Changing a nanobody against a Paenibacillus ImmA/IrrE peptidase

Our target is an ImmA/IrrE family metallo-endopeptidase from Paenibacillus: MLSLYKCTPFEQWIEQICCSYRITRPEHLTIEYVSSRMNIWVYYQPFQSSHIDRGLGMYSINIDSRLSSEQQWEDFLHELCHVLRHSGNQFLMPESFLEWQEQDANSFVPYAAIPFFMLKRMELPPHQNDLIDLLTATFKVTRKLAKKRVEQIQRRILQGILDEEWRKQVAVMDHG

Our starting binder is this nanobody, numbered sequentially along its chain: EVQLVESGGGLVQAGGSLRLSCVASGITSSNSQRAWYRQPPGNERDWVATIMRGGTDYADSVKGRFTVSRDNAKNTLYLQMNSLEPEDTATYYCWDLFEGIWGQGTLVTVSS

The two are predicted to dock like this:
């Protein structure tokens, strides 16, 4: 099933970052472990999650303490994307660029929460609802995010099928 | 070294007003998330109000009566407290995300 999964450049980058910080197993995907590995200071306060660059390779993240643990993890990954990919003072940026950064962070979360390089080591059930349940339990995410990731998995496999059919068509024309 | 210093506390009659200030000394960020908390005598520290890039937010118990604001040039966070009630009696603390630090607090006593 996953042998035809078309891995994205974004996922390749996520794997490189995770491995460089020794984040290699689903049990490593916690706020405590990731923040410890990446030298990020985490605080829990009852207001909207956010981040700040402290300079010298140090960052602070507030996580909204009112949220469930699963939503807190997803918020952490959203802010982490900004820490890893989005430098600069957001007050000085055009609104269209800020919107891009937020869309980039939203796209990051499903891939970082349930990374392909961890998925490929797992035995996945064939039925969609069973897969959603497994990912929810294994990666400690909301069911909504797990469903979104399952839909992404299906699209990445379909893309791989279409690429293989194209390759077969090119090979037939060359030989035949 | 970053320090937060609260001031403006004191004794006030019910229905009165006070304005608290929190001055940050040292290096911090003007876009940092900042908040006010309060600790009533013998109780836990409760969130009151927050100011951040996207705006302000308030605990239900103070909405309409309290206003948080900041003056970035003075690196100062303010809490305007109107229509004070005896239940507002507490030590008020300032918090800043940049260093994850607290101020020393300023006591507000509201008498009936």
């Amino acid at each position: 099933m996953l042998s035809l999964y078309k891995c994205t450049p974004f996922e390749q980058w996520i794997e490189q970052i995770c491995c460089s910080y020794r984040i290699t197993r689903p049990e490593h995907l916690t706020i405590e472990y990731v923040s410890s590995r990446m030298n990020i200071w985490v605080y829990y306060q009852p207001f909207q999650s956010s981040h700040i660059d402290r300079g010298l390779g140090m960052y602070s993240i507030n996580i909204d303490s009112r949220l469930s643990s699963e939503q807190q993890w997803e918020d952490f990954l959203h802010e982490l994307c900004h820490v890893l990919r989005h430098s600069g003072n957001q007050f000085l940026m055009p609104e269209s660029f800020l919107e891009w950064q937020e869309q980039d962070a939203n796209s990051f979360v499903p891939y970082a929460a349930i990374p392909f390089f961890m998925l490929k080591r797992m035995e996945l059930p064939p039925h969609q609802n069973d897969l959603i349940d497994l990912l929810t339990a294994t990666f400690k995410v909301t069911r909504k995010l797990a469903k979104k990731r399952v839909e992404q998995i299906q699209r990445r496999i379909l893309q791989g099928i279409l690429d293989e059919e194209w390759r077969k068509q090119v090979a037939v024309m060359d030989h035949g | 070294e970053v320090q937060l210093v609260e001031s403006g506390g004191g004794l006030v009659q019910a229905g009165g007003s006070l304005r608290l200030s929190c001055v940050a000394s040292g290096i911090t960020s003007s876009n940092s998330q900042r908040a006010w908390y309060r600790q009533p005598p013998g109780n836990e520290r409760d969130w009151v109000a927050t100011i951040m890039r996207g705006g302000t937010d308030y605990a239900d118990s103070v909405k309409g009566r309290f206003t948080v604001s900041r003056d970035n040039a003075k690196n100062t966070l303010y809490l305007q407290m109107n229509s004070l009630e005896p239940e507002d009696t507490a030590t008020y603390y300032c918090w800043d995300l940049f260093e994850g630090i607290w101020g020393q607090g300023t006591l507000v006593t509201v008498s009936s």

Every structure and every effect on binding here comes from computation, not from experiment.

We begin with L97A/E99L, in the binder's CDR3. Leu97 rests against the target's Ile52, Ser60 and Asn62, while the backbone of Glu99 hydrogen-bonds to target Tyr43. The double change is predicted to compromise affinity, so we keep the starting design. No reliable pose emerges. Alanine may be too short to fill the leucine's place, though either change could be responsible.

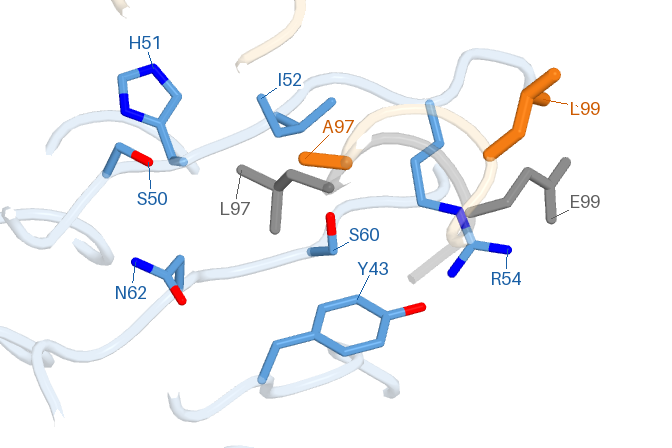
L97A/E99L near target Tyr43, Ile52, Ser60 and Asn62, with old side chains gray, new ones orange and target residues blue. The close-ups each come from a single predicted structure, whose polar contacts are dashed; the description keeps to bonds found in a majority of the models.

Next the binder is altered by A35F/W95A. Ala35 touches target Phe47, and Trp95 lies against target Tyr43, Gln45 and Phe47. The modelled grip loosens, and we drop the pair. The variant cannot be placed with confidence, but perhaps a ring at position 35 is no substitute for the one removed at 95.

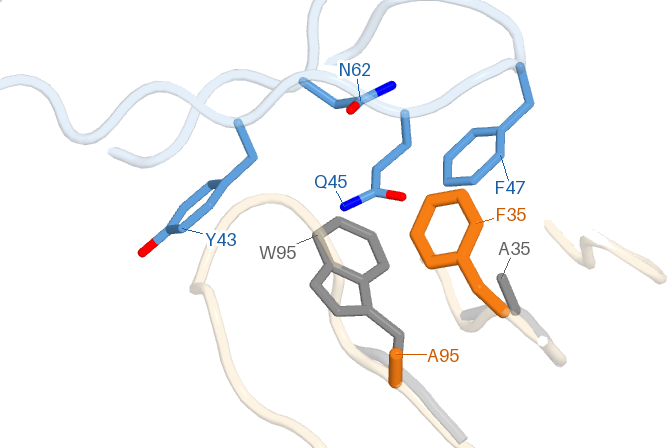
A35F/W95A laid onto the earlier design's pose, with target Tyr43, Gln45, Phe47 and Asn62.

Now take Q33W/R53N. Gln33, in CDR1, touches target Phe47 and hydrogen-bonds to Ser50 and the Gln48 backbone; Arg53, in CDR2, leans on the target's helical Gln90 and Phe91. In this binder, the pair boosts predicted binding, and the variant becomes the running best. The pose shifts. Trp33 keeps the Phe47 and Ser50 contacts and spreads over the target's strands at His51, Ile52 and Ser60 through Asn62. Binder Asn53 and Asp57 bond to the target backbone at His51 and Gln48, respectively. The broad indole plausibly helps by covering the strands, but we cannot separate its effect from that of Asn53.

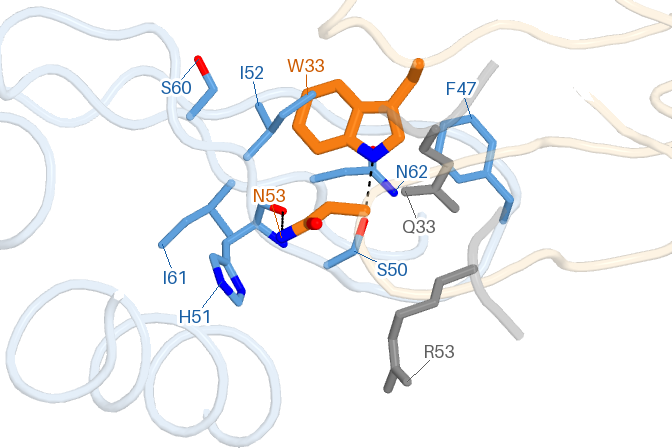
Q33W/R53N with target Phe47, Ser50 through Ile52, and Ser60 through Asn62.

On that background comes S32F/T50V. The binder's Ser32 only grazes target Ile52, and its Thr50 sits against target Phe47. The prediction reads as probably a worse binder, and neither change stays. With no dependable pose, we can only guess that phenylalanine crowds CDR1 or that the threonine hydroxyl is missed.

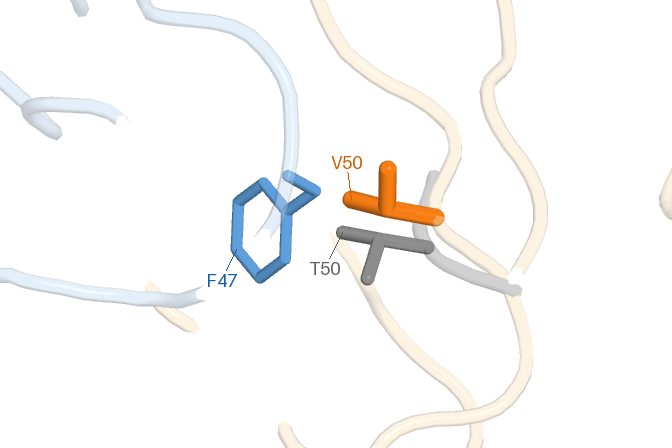
T50V beside target Phe47.

Consider W33Q/F98Y. Trp33 covers the target's Phe47 and neighboring strands, and Phe98 lies against target Arg54. Per the model, the pair probably lowers affinity sharply, so the running best stands. There is no trustworthy structure to inspect. The cost could come from the added hydroxyl at 98, from losing the indole in this particular background, or from both.

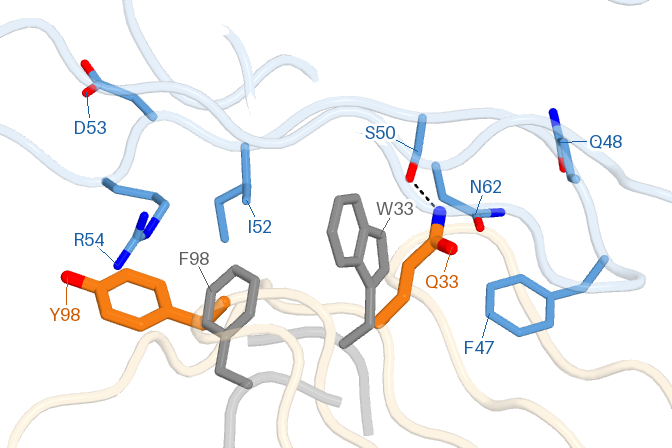
W33Q/F98Y with target Phe47, Ser50, Ile52 and Arg54.

We turn to CDR2 with T50Y/D57H. Both old residues touch target Phe47, and Asp57 also bonds to the target's Gln48 backbone and forms a salt bridge with its Arg66. Given these changes, the binder is expected to bind far worse, and we set them aside. Its placement is uncertain, but histidine would give up the negative charge facing Arg66, and tyrosine may be too bulky beside Phe47.

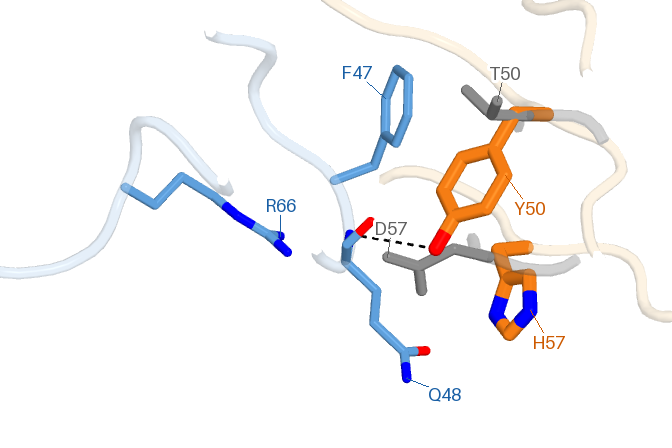
T50Y/D57H with target Phe47, Gln48 and Arg66.

S32L/G54N changes two binder residues at the fringe: Ser32 brushes target Ile52, and Gly54 skims target Gln90 and Phe91. This change compromises computed affinity and is not kept. Leu32 finds no lasting partner, and Asn54 hardly reaches target Gln48, Ser50 and Phe91. Binder Leu97 gains contact with target Gln45, but Trp33 loses its packing against target Phe47 and its bond to Ser50, and binder Asn31 loses a bond to the target's Asp53 backbone. Larger residues at the edge may disturb how the loops sit.

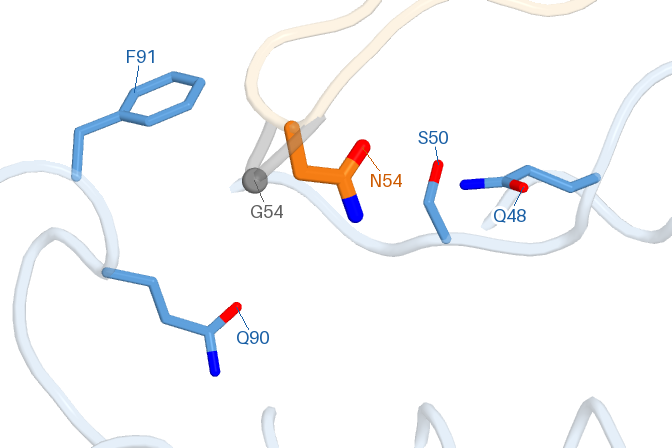
G54N with target Gln48, Ser50, Gln90 and Phe91.

Now the binder is altered by D57A/W95H. Asp57 engages the target's Phe47, Gln48 and Arg66, while Trp95 here touches target Gln45. The predicted grip is greatly loosened, and the running best is unchanged. No convincing pose results. Alanine cannot make the salt bridge and histidine offers less surface than tryptophan, so both may contribute.

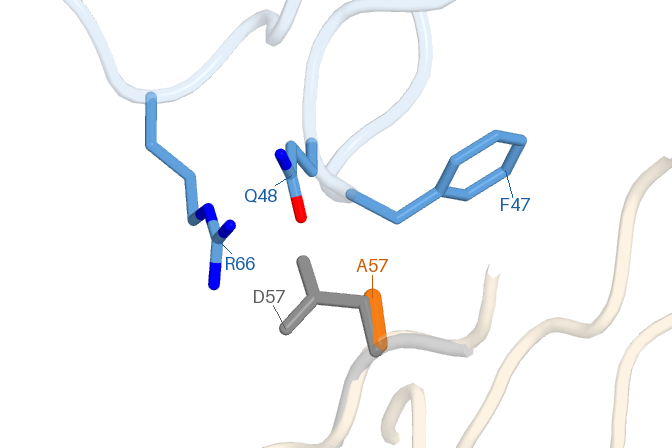
D57A laid onto the earlier design's pose, with target Phe47, Gln48 and Arg66.

What about S32E/D57G? Ser32 lightly touches target Ile52, and Asp57 pairs with target Arg66 alongside Phe47 and Gln48. In this binder, the changes reduce modelled binding severely, so we discard them. We have no reliable new contacts, but every replacement of Asp57 has accompanied a large loss. That suggests the aspartate matters in this pose, although it never changes alone.

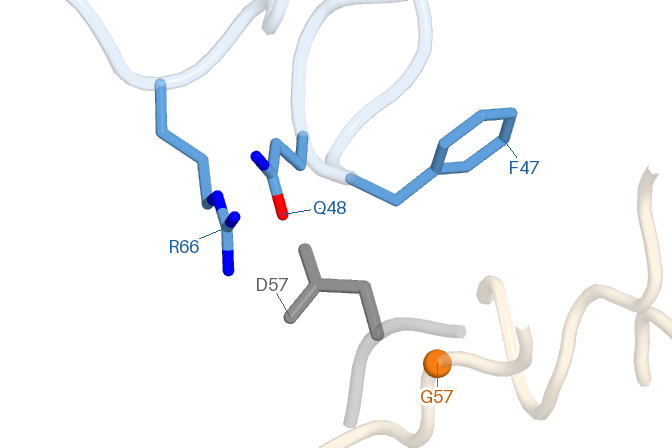
D57G with target Phe47, Gln48 and Arg66.

Next is T50M/M52S. The binder's Thr50 rests on target Phe47, and its Met52 on target Gln48. The computed verdict is probably a better binder, and this becomes the running best, still carrying Trp33 and Asn53. Met50 stays against Phe47, Ser52 has no consistent partner, and binder Asn31 slips off target Ile52. A flexible, nonpolar methionine may mold to the aromatic ring better than valine or tyrosine would, but the contacts alone do not explain the gain.

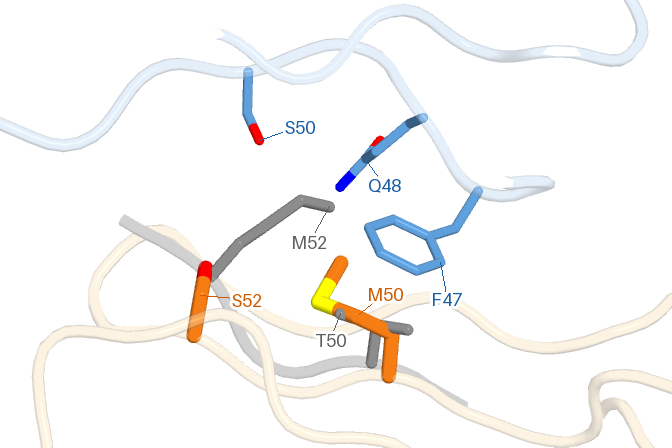
T50M/M52S with target Phe47, Gln48 and Ser50.

Back in CDR3, we have L97T/F98Y. Leu97 now touches target Tyr43 and Gln45, and Phe98 nestles among target Tyr43, Ile52, Arg54 and Ser60. According to the model, affinity probably falls a long way, and we leave the pair behind. The pose is unresolved. Both changes put hydroxyls on nonpolar positions, which may be costly to bury.

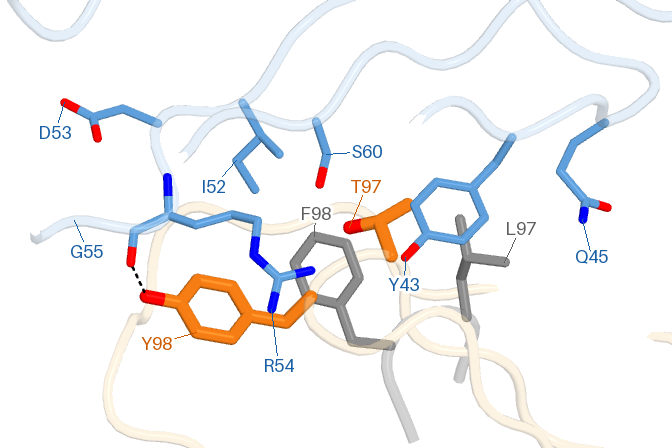
L97T/F98Y with target Tyr43, Gln45, Ile52, Arg54 and Ser60.

L97R/F98E replaces the same leucine and phenylalanine, which both lean on target Tyr43. If the binder is given this pair, it is predicted to bind much worse, so both old residues remain. Again no pose is credible. One might imagine glutamate pairing with target Arg54, but charges probably suit the surface around Tyr43 and Ile52 poorly.

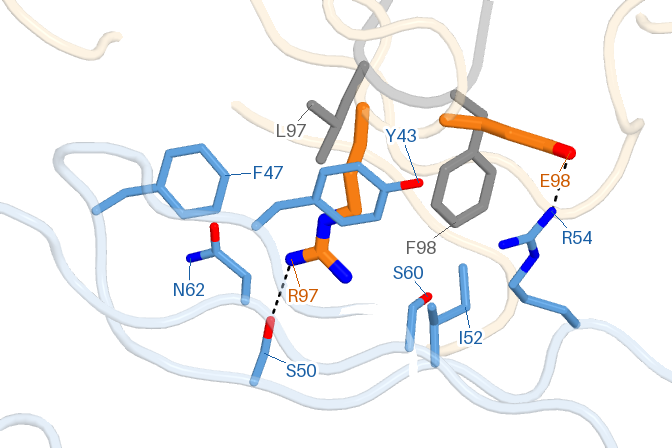
L97R/F98E with target Tyr43, Ile52, Arg54 and Ser60.

In CDR1 we try S32M/W33M. Ser32 grazes target Ile52, while Trp33 spans the target's Tyr43, Phe47 and the strands around Ser50 and Asn62. The change is expected to compromise affinity and is not carried forward. In a shifted pose, Met32 still only grazes Ile52, and Met33 keeps just Phe47 and Ser50. The binder's Ala35, Trp95 and Leu97 gain packing, but apparently too little to offset the smaller footprint and the hydrogen bonds lost by its Asn31 and Asp57.

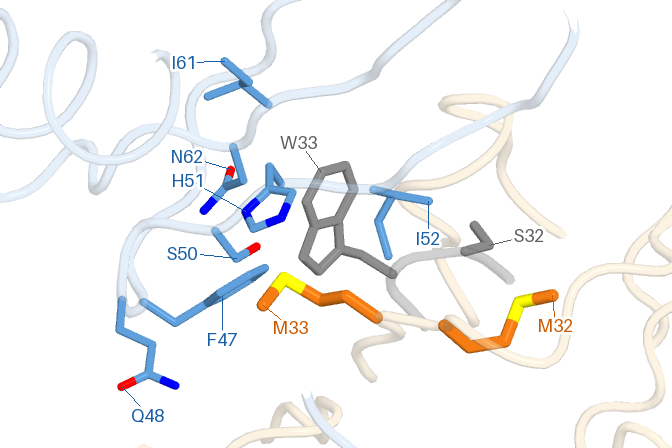
S32M/W33M with target Phe47, Ser50, Ile52 and Asn62.

Then comes S29F/W33Q. Ser29 has no regular contact with the target, and Trp33 has that broad footprint and its bond to target Ser50. With the binder so altered, its predicted grip tightens, giving a new running best. The pose shifts, and Gln33 lies against target Phe47 and Ser50 while hydrogen-bonding to Asn62 and the Gln48 backbone. The binder's Asn31, Ser32 and Ala35 settle against target Asn89, Ile52 and Phe47, respectively, as its Asp57 leaves Phe47 and Gln48. Glutamine's amide may supply bonds that methionine cannot. Yet W33Q fares badly alongside F98Y on the earlier background, and Phe29 makes no stable contact, so the explanation is incomplete.

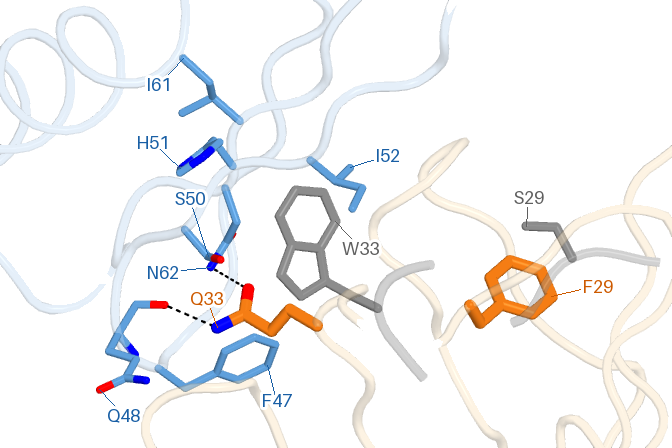
S29F/W33Q with target Phe47, Gln48, Ser50 and Asn62.

Now consider Q33S/G100I. Gln33 reaches the target's Phe47, Gln48, Ser50 and Asn62, and Gly100 just brushes target Tyr43. The prediction is probably a far worse binder, and the running best holds. Without a dependable pose, we can only infer that serine is too short to bridge Gln48 and Asn62, or that isoleucine strains CDR3.

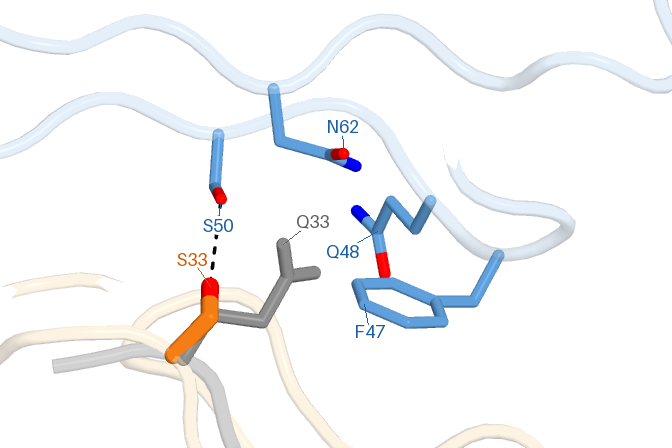
Q33S with target Phe47, Gln48, Ser50 and Asn62.

The best design overall carries S29F/T50M/M52S/R53N, with position 33 back at glutamine. It is predicted to bind far better than the start, with moderate confidence in the modelled interface. Here is its sequence: EVQLVESGGGLVQAGGSLRLSCVASGITFSNSQRAWYRQPPGNERDWVAMISNGGTDYADSVKGRFTVSRDNAKNTLYLQMNSLEPEDTATYYCWDLFEGIWGQGTLVTVSS

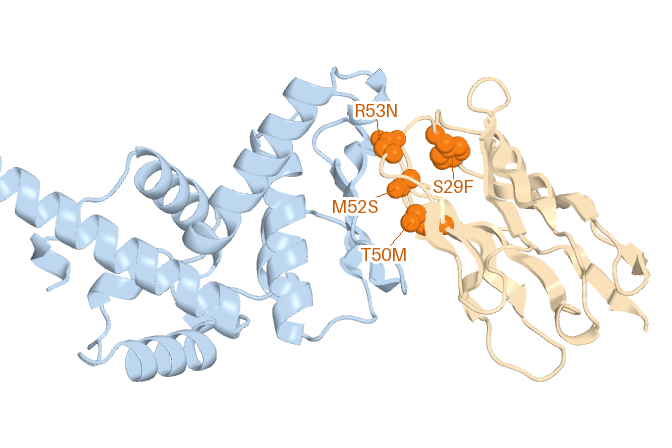
The whole final complex, target pale blue and binder pale orange, with side chains that differ from the start as orange spheres.

So what does this target want? The predictions favor a nonpolar and aromatic cradle for its loop residue Phe47, built from the binder's Ala35, Tyr37, Trp47, Met50 and Trp95. Along the target's strands, they favor hydrophobic Leu97 and Phe98, with the CDR3 backbone bonding to target Ser60 and Tyr43. Binder position 33 does best with a side chain that both packs and hydrogen-bonds, glutamine or tryptophan depending on the background. Small polar residues fit at binder positions 52 and 53, which end up meeting target Gln48 and Phe91.

The predictions argue against shrinking the binder's Trp95, making its positions 97 and 98 polar or charged, enlarging its Ser32, or removing its Asp57 while that residue pairs with target Arg66. Because the changes all come in pairs, each of these preferences remains an inference.